The target is the iron donor protein CyaY from a Rickettsiales endosymbiont of Stachyamoeba lipophora.

Target sequence: MQMNVIAKAKEEIEVLFDLIDAYDEYEVDLTQGILYIETDFGSYVINVHEVMQELWVSSPKTGAHHFKFDIIQQQWITAKNKELRELFTTELNIKF

Starting nanobody, numbered sequentially along the chain: QVQLVESVGGLVQPGDSLRLSCAASGPHFDLFSFAWFRQVPGKEREFVSHIFPDGTTYYADSVEGRFTISRDSAKRTVYLQMNTLAPEDTAAYYCAAEPTPSDGYYEPDYYMSWGQGTLVTVSS

Predicted starting complex, target first:
Amino acid sequence: MQMNVIAKAKEEIEVLFDLIDAYDEYEVDLTQGILYIETDFGSYVINVHEVMQELWVSSPKTGAHHFKFDIIQQQWITAKNKELRELFTTELNIKF
Amino acid sequence: QVQLVESVGGLVQPGDSLRLSCAASGPHFDLFSFAWFRQVPGKEREFVSHIFPDGTTYYADSVEGRFTISRDSAKRTVYLQMNTLAPEDTAAYYCAAEPTPSDGYYEPDYYMSWGQGTLVTVSS
């Protein structure tokens, strides 16, 4: 339901924080529910957008991404069928 | 979440200028976009202006050429310079913030943080 999607978005941010924090080439900061990732090529910002029921990512490489939760695939997907974890795998070379 | 506090507005005459400021607290000011909205009682909030992290700006047609949005990283402050004010500019003005770039839409629902608003009255 609505509360379930927001809870899932917050869980995903925690997963990203914990995983990316383990990489020494990135600096991560999770403050007031917003995840910041500092890299050599710029900063990522990830937040839960409660009104839109979306997970929003600002990428220094590819710009804005607005993810909706796909219940069938259990994945966060943009309108262009880009998947959240694949974005970070591609751009940050992290493994999930 | 960033906290936003607008300056005191005012009562001015038609043709006057007024500058509003919006102090933003919290980390990562340079990564945020900021916007100004305004609202007349009984109507929806109206987009006024937006400024991106890189300083790029965008204006509603009704204020373009008269209003200027700007930002100052050292002071962690966003400004709205309002020139050639007219009675139709009377409204409560709100500062808003969003840490992710807009994809071309400037609707209130896209902004995560809001100030409490400040009243600007242009006498008729």
């Amino acid at each position: 339901m609505q509360m379930n999607v927001i809870a899932k978005a917050k869980e995903e941010i925690e997963v990203l924080f914990d995983l990316i924090d383990a990489y020494d080439e990135y600096e991560v900061d999770l403050t007031q529910g917003i995840l910041y990732i500092e890299t050599d090529f710029g900063s990522y910002v990830i937040n839960v957008h409660e009104v839109m029921q979306e997970l929003w990512v600002s990428s220094p490489k590819t710009g804005a991404h607005h993810f909706k939760f796909d219940i069938i695939q259990q994945q966060w997907i943009t309108a262009k069928n880009k998947e959240l974890r694949e974005l970070f795998t591609t751009e940050l070379n992290i493994k999930f | 979440q960033v906290q936003l506090v607008e300056s005191v507005g005012g009562l001015v005459q038609p043709g006057d200028s007024l500058r509003l400021s919006c102090a933003a607290s919290g980390p990562h000011f340079d990564l945020f976009s900021f916007a100004w909205f305004r609202q007349v009682p009984g109507k929806e909030r109206e987009f006024v202006s937006h400024i991106f992290p890189d300083g790029t700006t965008y204006y509603a047609d009704s204020v373009e050429g008269r209003f200027t949005i700007s930002r100052d990283s050292a002071k962690r402050t966003v400004y709205l310079q309002m020139n050639t004010l007219a009675p139709e500019d009377t409204a409560a003005y709100y500062c808003a913030a969003e840490p992710t770039p807009s994809d071309g839409y400037y609707e209130p629902d896209y902004y995560m943080s809001w100030g409490q608003g400040t009243l600007v009255t242009v006498s008729s």

Every structure and outcome here was computed, and none has been confirmed by experiment.

## Candidate 1

Following Leu31 to Ala in CDR1 and Glu98 to Ala in CDR3, the nanobody was predicted to bind worse than the starting design, which remained the working design. Leu31 had rested against the target's Tyr36, Ser43 and Val45, while Glu98 only grazed the surface. The model could not place this candidate reliably, but losing leucine's hydrophobic bulk was a plausible cause.

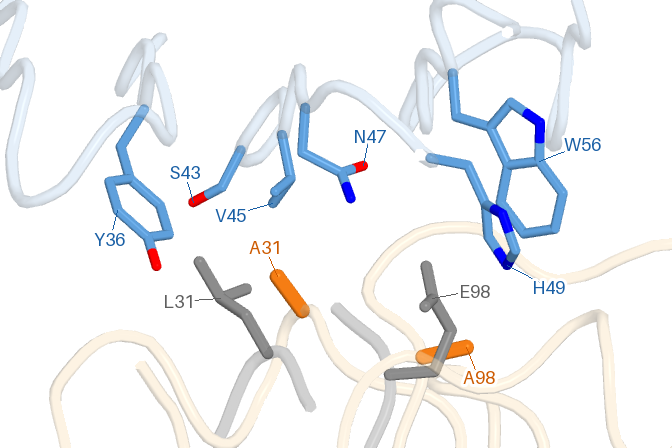
Leu31 to Ala and Glu98 to Ala near the target's Tyr36, Val45 and Trp56, with old side chains gray, new ones orange and target residues blue. Each close-up shows one of several predicted models, with close polar atoms joined by dashes; the text counts only contacts that most of the models share.

## Candidate 2

The short version for Phe32 to Trp with Met112 to Asp was essentially no change in predicted binding, so neither was kept. Phe32 had brushed the target's Tyr36; tryptophan hydrogen-bonded to it and packed against Ile34. Meanwhile, aspartate at the binder's position 112 gave up methionine's packing on that same isoleucine. Gain and loss may have cancelled.

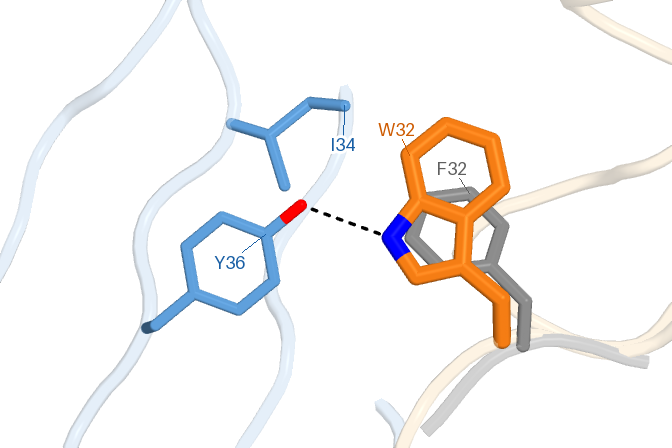
Phe32 to Trp beside the target's Ile34 and Tyr36.

## Candidate 3

What His28 to Tyr and Phe32 to Trp did to predicted binding was improve it, and this became the working design. Tyr28 preserved histidine's hydrogen bond to the target's Asp29 and its contact with Tyr36, and also packed against Asp29. Trp32 repeated its earlier contacts. Larger aromatics with hydrogen-bond donors seemed to suit this partly polar patch, although CDR3 lost contact with the target's Ala64 and His66.

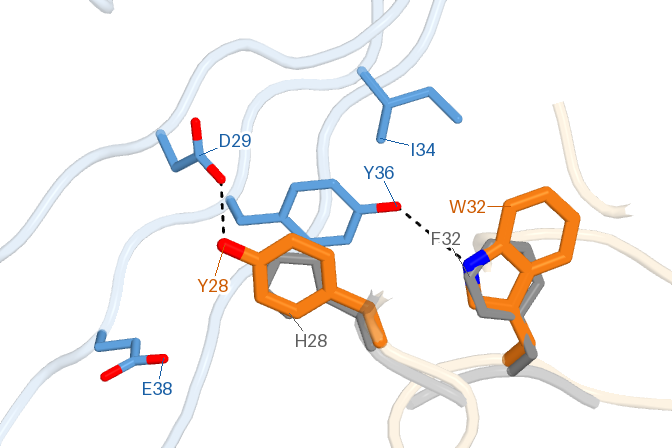
His28 to Tyr and Phe32 to Trp with the target's Asp29, Ile34 and Tyr36.

## Candidate 4

As for Tyr106 to Asp in CDR3, the modelled binding was far tighter, and the change was carried forward. Neither residue touched the target consistently, so the effect was presumably indirect, perhaps through loop shape. The binder's Glu98 now packed against the target's Trp56, and Ser102 hydrogen-bonded to the target's His66. In exchange, Thr100 lost a hydrogen bond to the target's Asn47, and Tyr110 left the target's Met52.

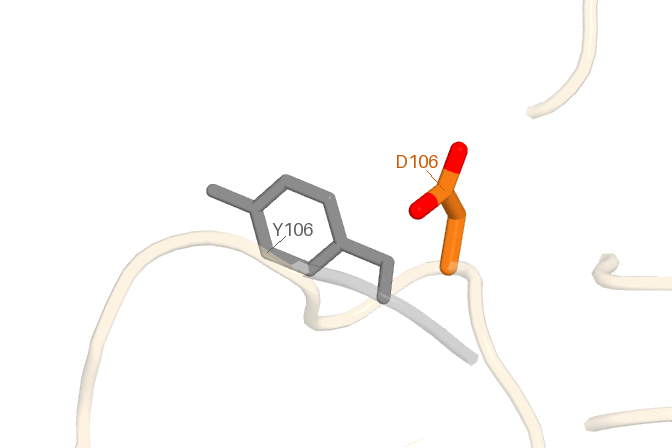
Tyr106 to Asp, with no target residue close enough to be drawn.

## Candidate 5

Within CDR3, Asp109 to Tyr and Tyr110 to Thr sharply decreased predicted affinity and were dropped. Both positions kept their backbone hydrogen bonds to the target's His49. However, position 109 shifted from the target's Val51 to Met52, and a much smaller side chain now met the target's Trp56. The binder's Ser102 also lost its bond to the target's His66, suggesting a disturbance along the loop.

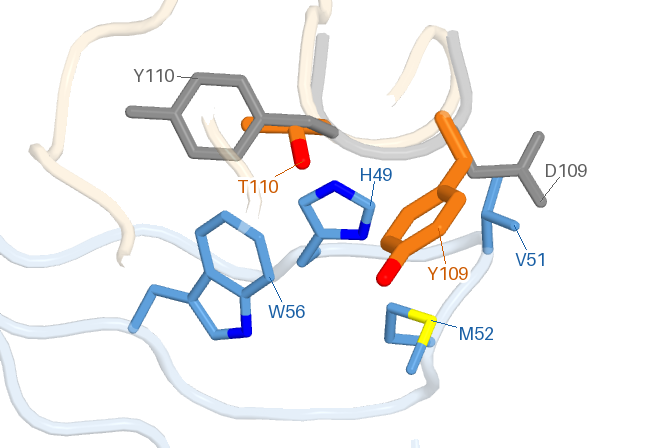
Asp109 to Tyr and Tyr110 to Thr near the target's His49, Val51, Met52 and Trp56.

## Candidate 6

Ser102 to Thr came out as a large predicted regression from the working design, which stayed in place. Threonine retained serine's hydrogen bond to the target's His66 and, with its extra methyl group, added packing against His66 and Trp56. These contacts did not explain the loss.

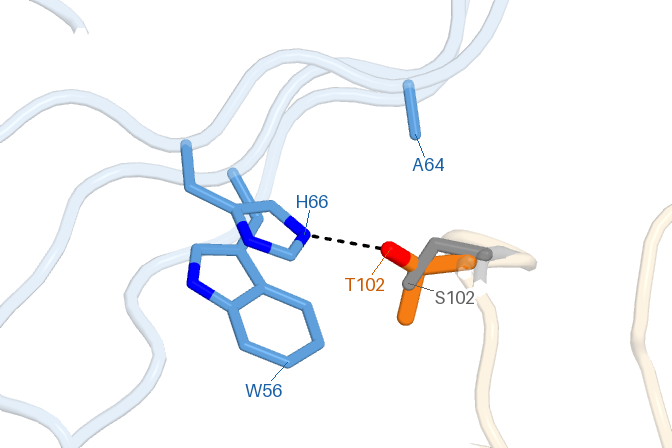
Ser102 to Thr beside the target's Trp56, Ala64 and His66.

## Candidate 7

After Thr100 to Ile and Tyr110 to Phe, the target was expected to be bound far more weakly, and both were discarded. Each change removed a hydroxyl. Phe110 kept tyrosine's contacts, while Ile100 added the target's Asn47 and Val57 to threonine's partners, Val45, Trp56 and Ser58. Yet the binder's Pro99 came off the target's Ile34 and Asn47, and Ser102 lost its hydrogen bond. The bulkier isoleucine may have displaced its neighbours.

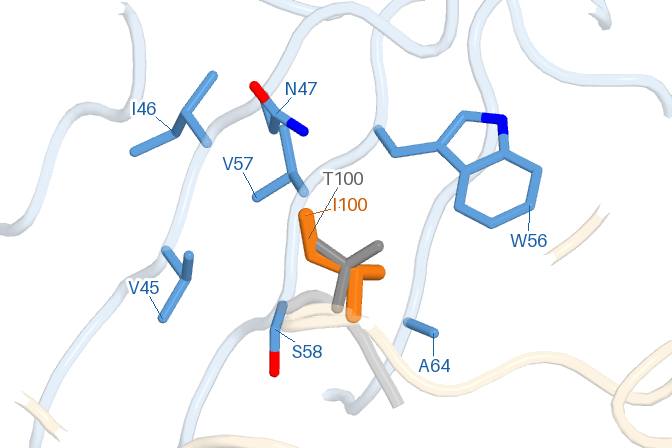
Thr100 to Ile among the target's Val45, Asn47, Trp56, Val57 and Ser58.

## Candidate 8

For Glu98 to Lys with Pro99 to Glu, the short version was much worse predicted binding, and the working design stood. Glu98 had leaned on the target's Trp56, and Pro99 on its Ile34 and Asn47. No dependable complex emerged. Replacing a rigid proline with a charge beside isoleucine could have been costly, as could the charge reversal next door.

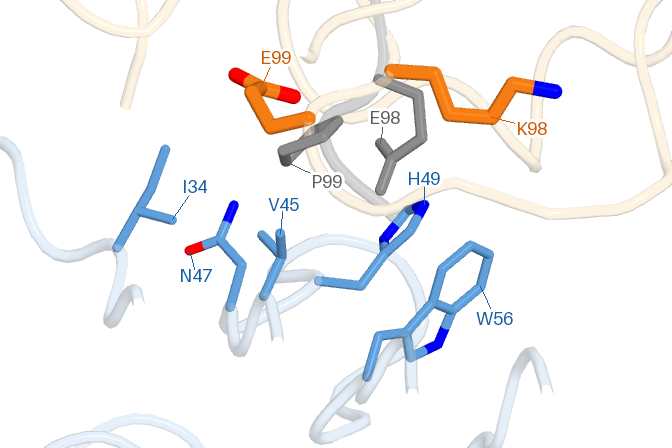
Glu98 to Lys and Pro99 to Glu near the target's Ile34, Asn47 and Trp56.

## Candidate 9

Together, Glu98 to Ile, Ser102 to Thr and Met112 to Val improved predicted binding, and all entered the working design. Ile98 replaced a charged side chain with a hydrophobic one against the target's Trp56. Thr102 again packed on that ring and held the target's His66. Val112 only skimmed the surface, giving up methionine's packing on the target's Ile34 and Asn47. Elsewhere, Thr100 reached the target's Val57 and Tyr110 regained its Met52.

Since Thr102 alone had fared much worse, its effect may have depended on its companions, or they may simply have outweighed it.

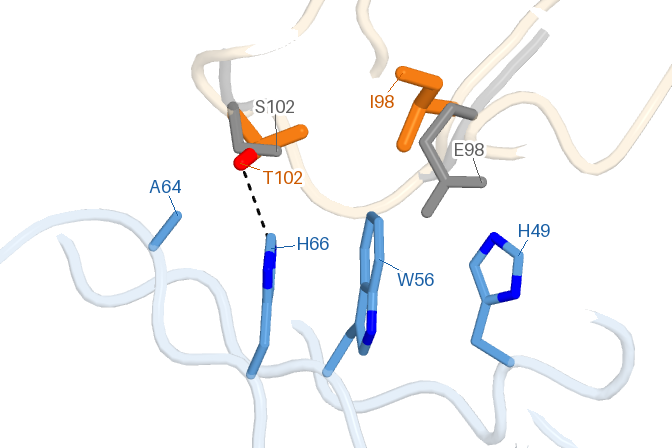
Ser102 to Thr and Glu98 to Ile near the target's His49, Trp56 and His66.

## Candidate 10

With Thr100 to Phe, the nanobody was modelled to bind far more loosely, so threonine stayed. The ring touched the target's Trp56 and Ser58 but lost Val45 and Val57. The binder's Trp32 lost its hydrogen bond, and Thr102 let go of the target's His66. Phenylalanine was probably too large for this central spot.

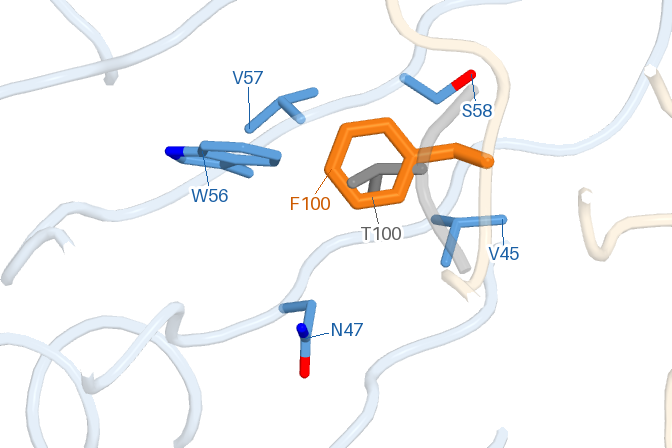
Thr100 to Phe against the target's Val45, Trp56, Val57 and Ser58.

## Candidate 11

The combination of Leu31 to Phe, Thr102 to Asn and Asp109 to Glu greatly lowered predicted affinity and was set aside. It altered the binder's contacts with the target's Tyr36, His66 and Val51 all at once. The pose was too uncertain to read new contacts or single out a cause.

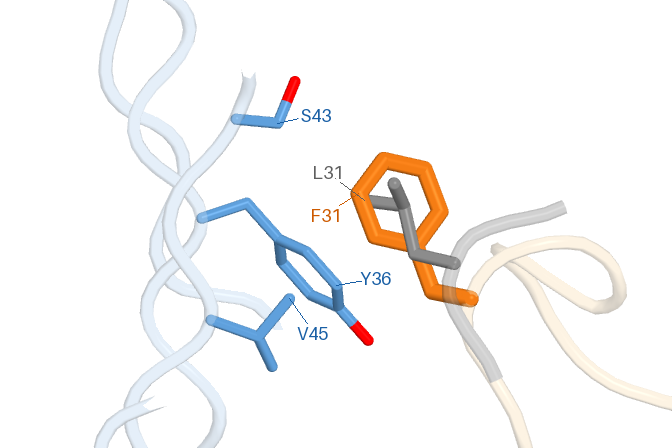
Leu31 to Phe by the target's Tyr36, Ser43 and Val45.

## Candidate 12

Tyr28 to Thr registered as a large step back in predicted binding and was not adopted. Tyrosine had hydrogen-bonded to the target's Asp29 and packed against both it and Tyr36. The variant could not be positioned with confidence. Threonine has a hydroxyl too, but it probably lacked the reach and flat surface that histidine and tyrosine had offered.

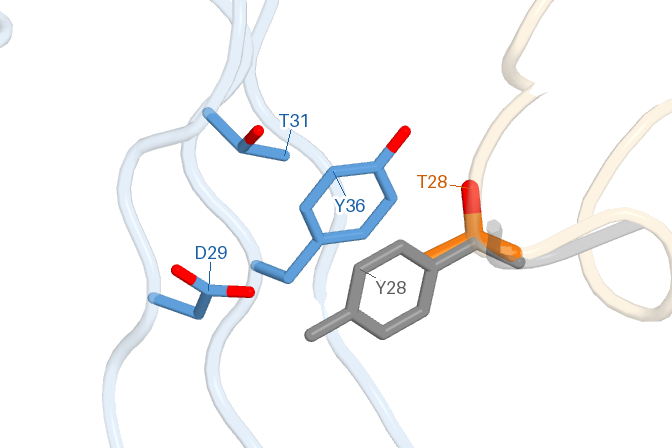
Tyr28 to Thr, laid onto the earlier design's pose, near the target's Asp29, Thr31 and Tyr36.

## Candidate 13

Following Leu31 to Phe and Thr102 to Asn, predicted binding was far worse than the working design's, and both were rejected. Again no reliable pose appeared, so the earlier loss had not required Asp109 to Glu. Phenylalanine may have crowded the target's Tyr36 and Val45, or asparagine may have fitted poorly by its Trp56 and His66.

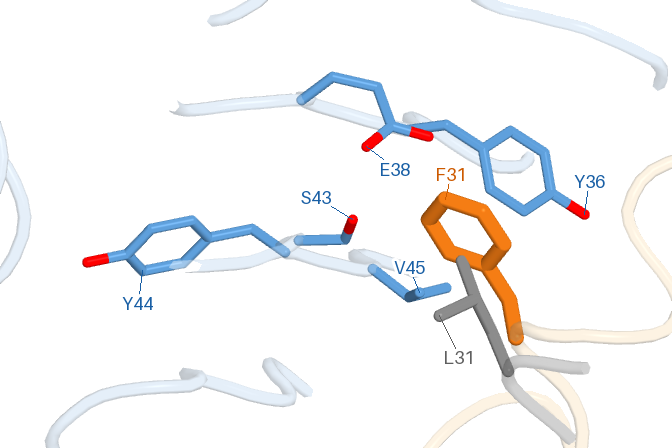
Leu31 to Phe near the target's Tyr36, Glu38, Ser43 and Val45.

## Candidate 14

In short, Thr100 to Leu with Asp109 to Ile was predicted to give much weaker binding, and neither was retained. Ile109 kept its backbone bond to the target's His49 and touched Met52 as well as Val51. Leu100, however, lost the target's Val45 and Val57, and the hydrogen bonds from the binder's Trp32 and Thr102 disappeared. This echoed phenylalanine at position 100, again suggesting little room there.

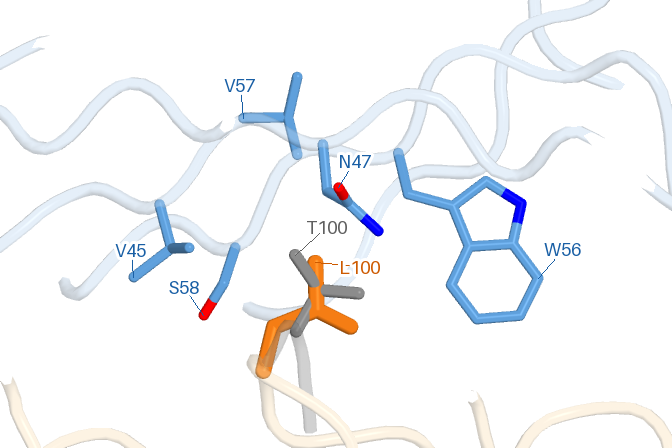
Thr100 to Leu among the target's Val45, Trp56, Val57 and Ser58.

## Candidate 15

The effect of Asp109 to Gly, Tyr110 to His and Val112 to Ala was to reduce predicted binding steeply, leaving the working design unchanged. This stretch had held the target's His49 through its backbone and covered Val51, Met52 and Trp56. No convincing pose was found. Smaller side chains and a flexible glycine may have loosened that grip.

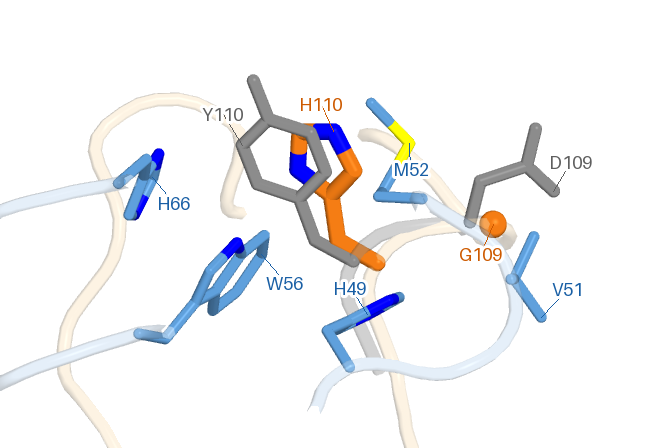
Asp109 to Gly and Tyr110 to His near the target's His49, Val51, Met52 and Trp56.

## Candidate 16

With Leu31 to Gln, the nanobody was expected to hold the target far more loosely, so leucine remained. Glutamine stayed against the target's Tyr36 and formed hydrogen bonds to Glu38 and Ser43, but gave up leucine's packing on Ser43 and Val45. The binder's Thr100 and Thr102 also lost some packing. New hydrogen bonds apparently could not replace a snug hydrophobic fit.

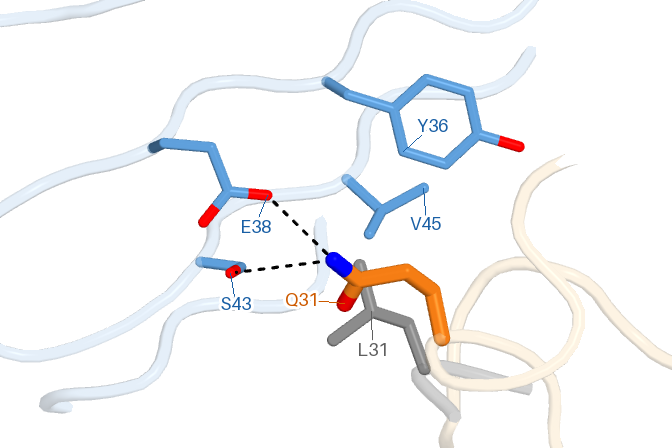
Leu31 to Gln with the target's Tyr36, Glu38, Ser43 and Val45.

## What the target favors

The best design was candidate 9, predicted to bind far better than the start, with a confidently modelled interface. It carried His28 to Tyr, Phe32 to Trp, Glu98 to Ile, Ser102 to Thr, Tyr106 to Asp and Met112 to Val.

Final sequence: QVQLVESVGGLVQPGDSLRLSCAASGPYFDLWSFAWFRQVPGKEREFVSHIFPDGTTYYADSVEGRFTISRDSAKRTVYLQMNTLAPEDTAAYYCAAIPTPTDGYDEPDYYVSWGQGTLVTVSS

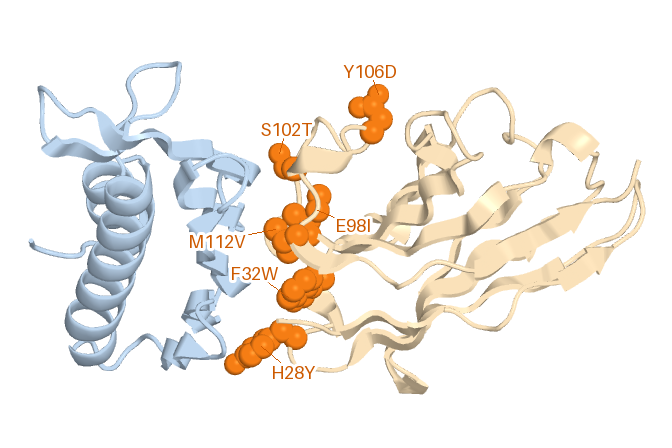
The final complex, with the target pale blue, the binder pale orange and side chains that differ from the start as orange spheres.

In CDR1, the predictions favored hydrogen-bonding aromatics at 28 and 32, facing the target's Asp29, Ile34 and Tyr36. Between them, they favored a medium hydrophobic side chain, Leu31, over the target's Val45.

In CDR3, they favored Pro99 against the target's Ile34 and Asn47, with compact Thr100 and hydrophobic Ile98 against its Trp56. A small hydroxyl side chain at 102 engaged the target's His66, although threonine came out ahead only alongside Ile98 and Val112. Asp109 and Tyr110 held the target's His49 through their backbone while covering its Val51, Met52 and Trp56. Aspartate was strongly preferred to tyrosine at 106 despite making no steady contact.

The predictions argued against extra bulk at the binder's position 100, a short side chain at 28 and a polar one at 31. Candidates that replaced Pro99, Asp109 or Tyr110 also fared poorly, though always with other changes present. Above all, the predictions gave little reward for new local contacts that came at the expense of the rest of the interface.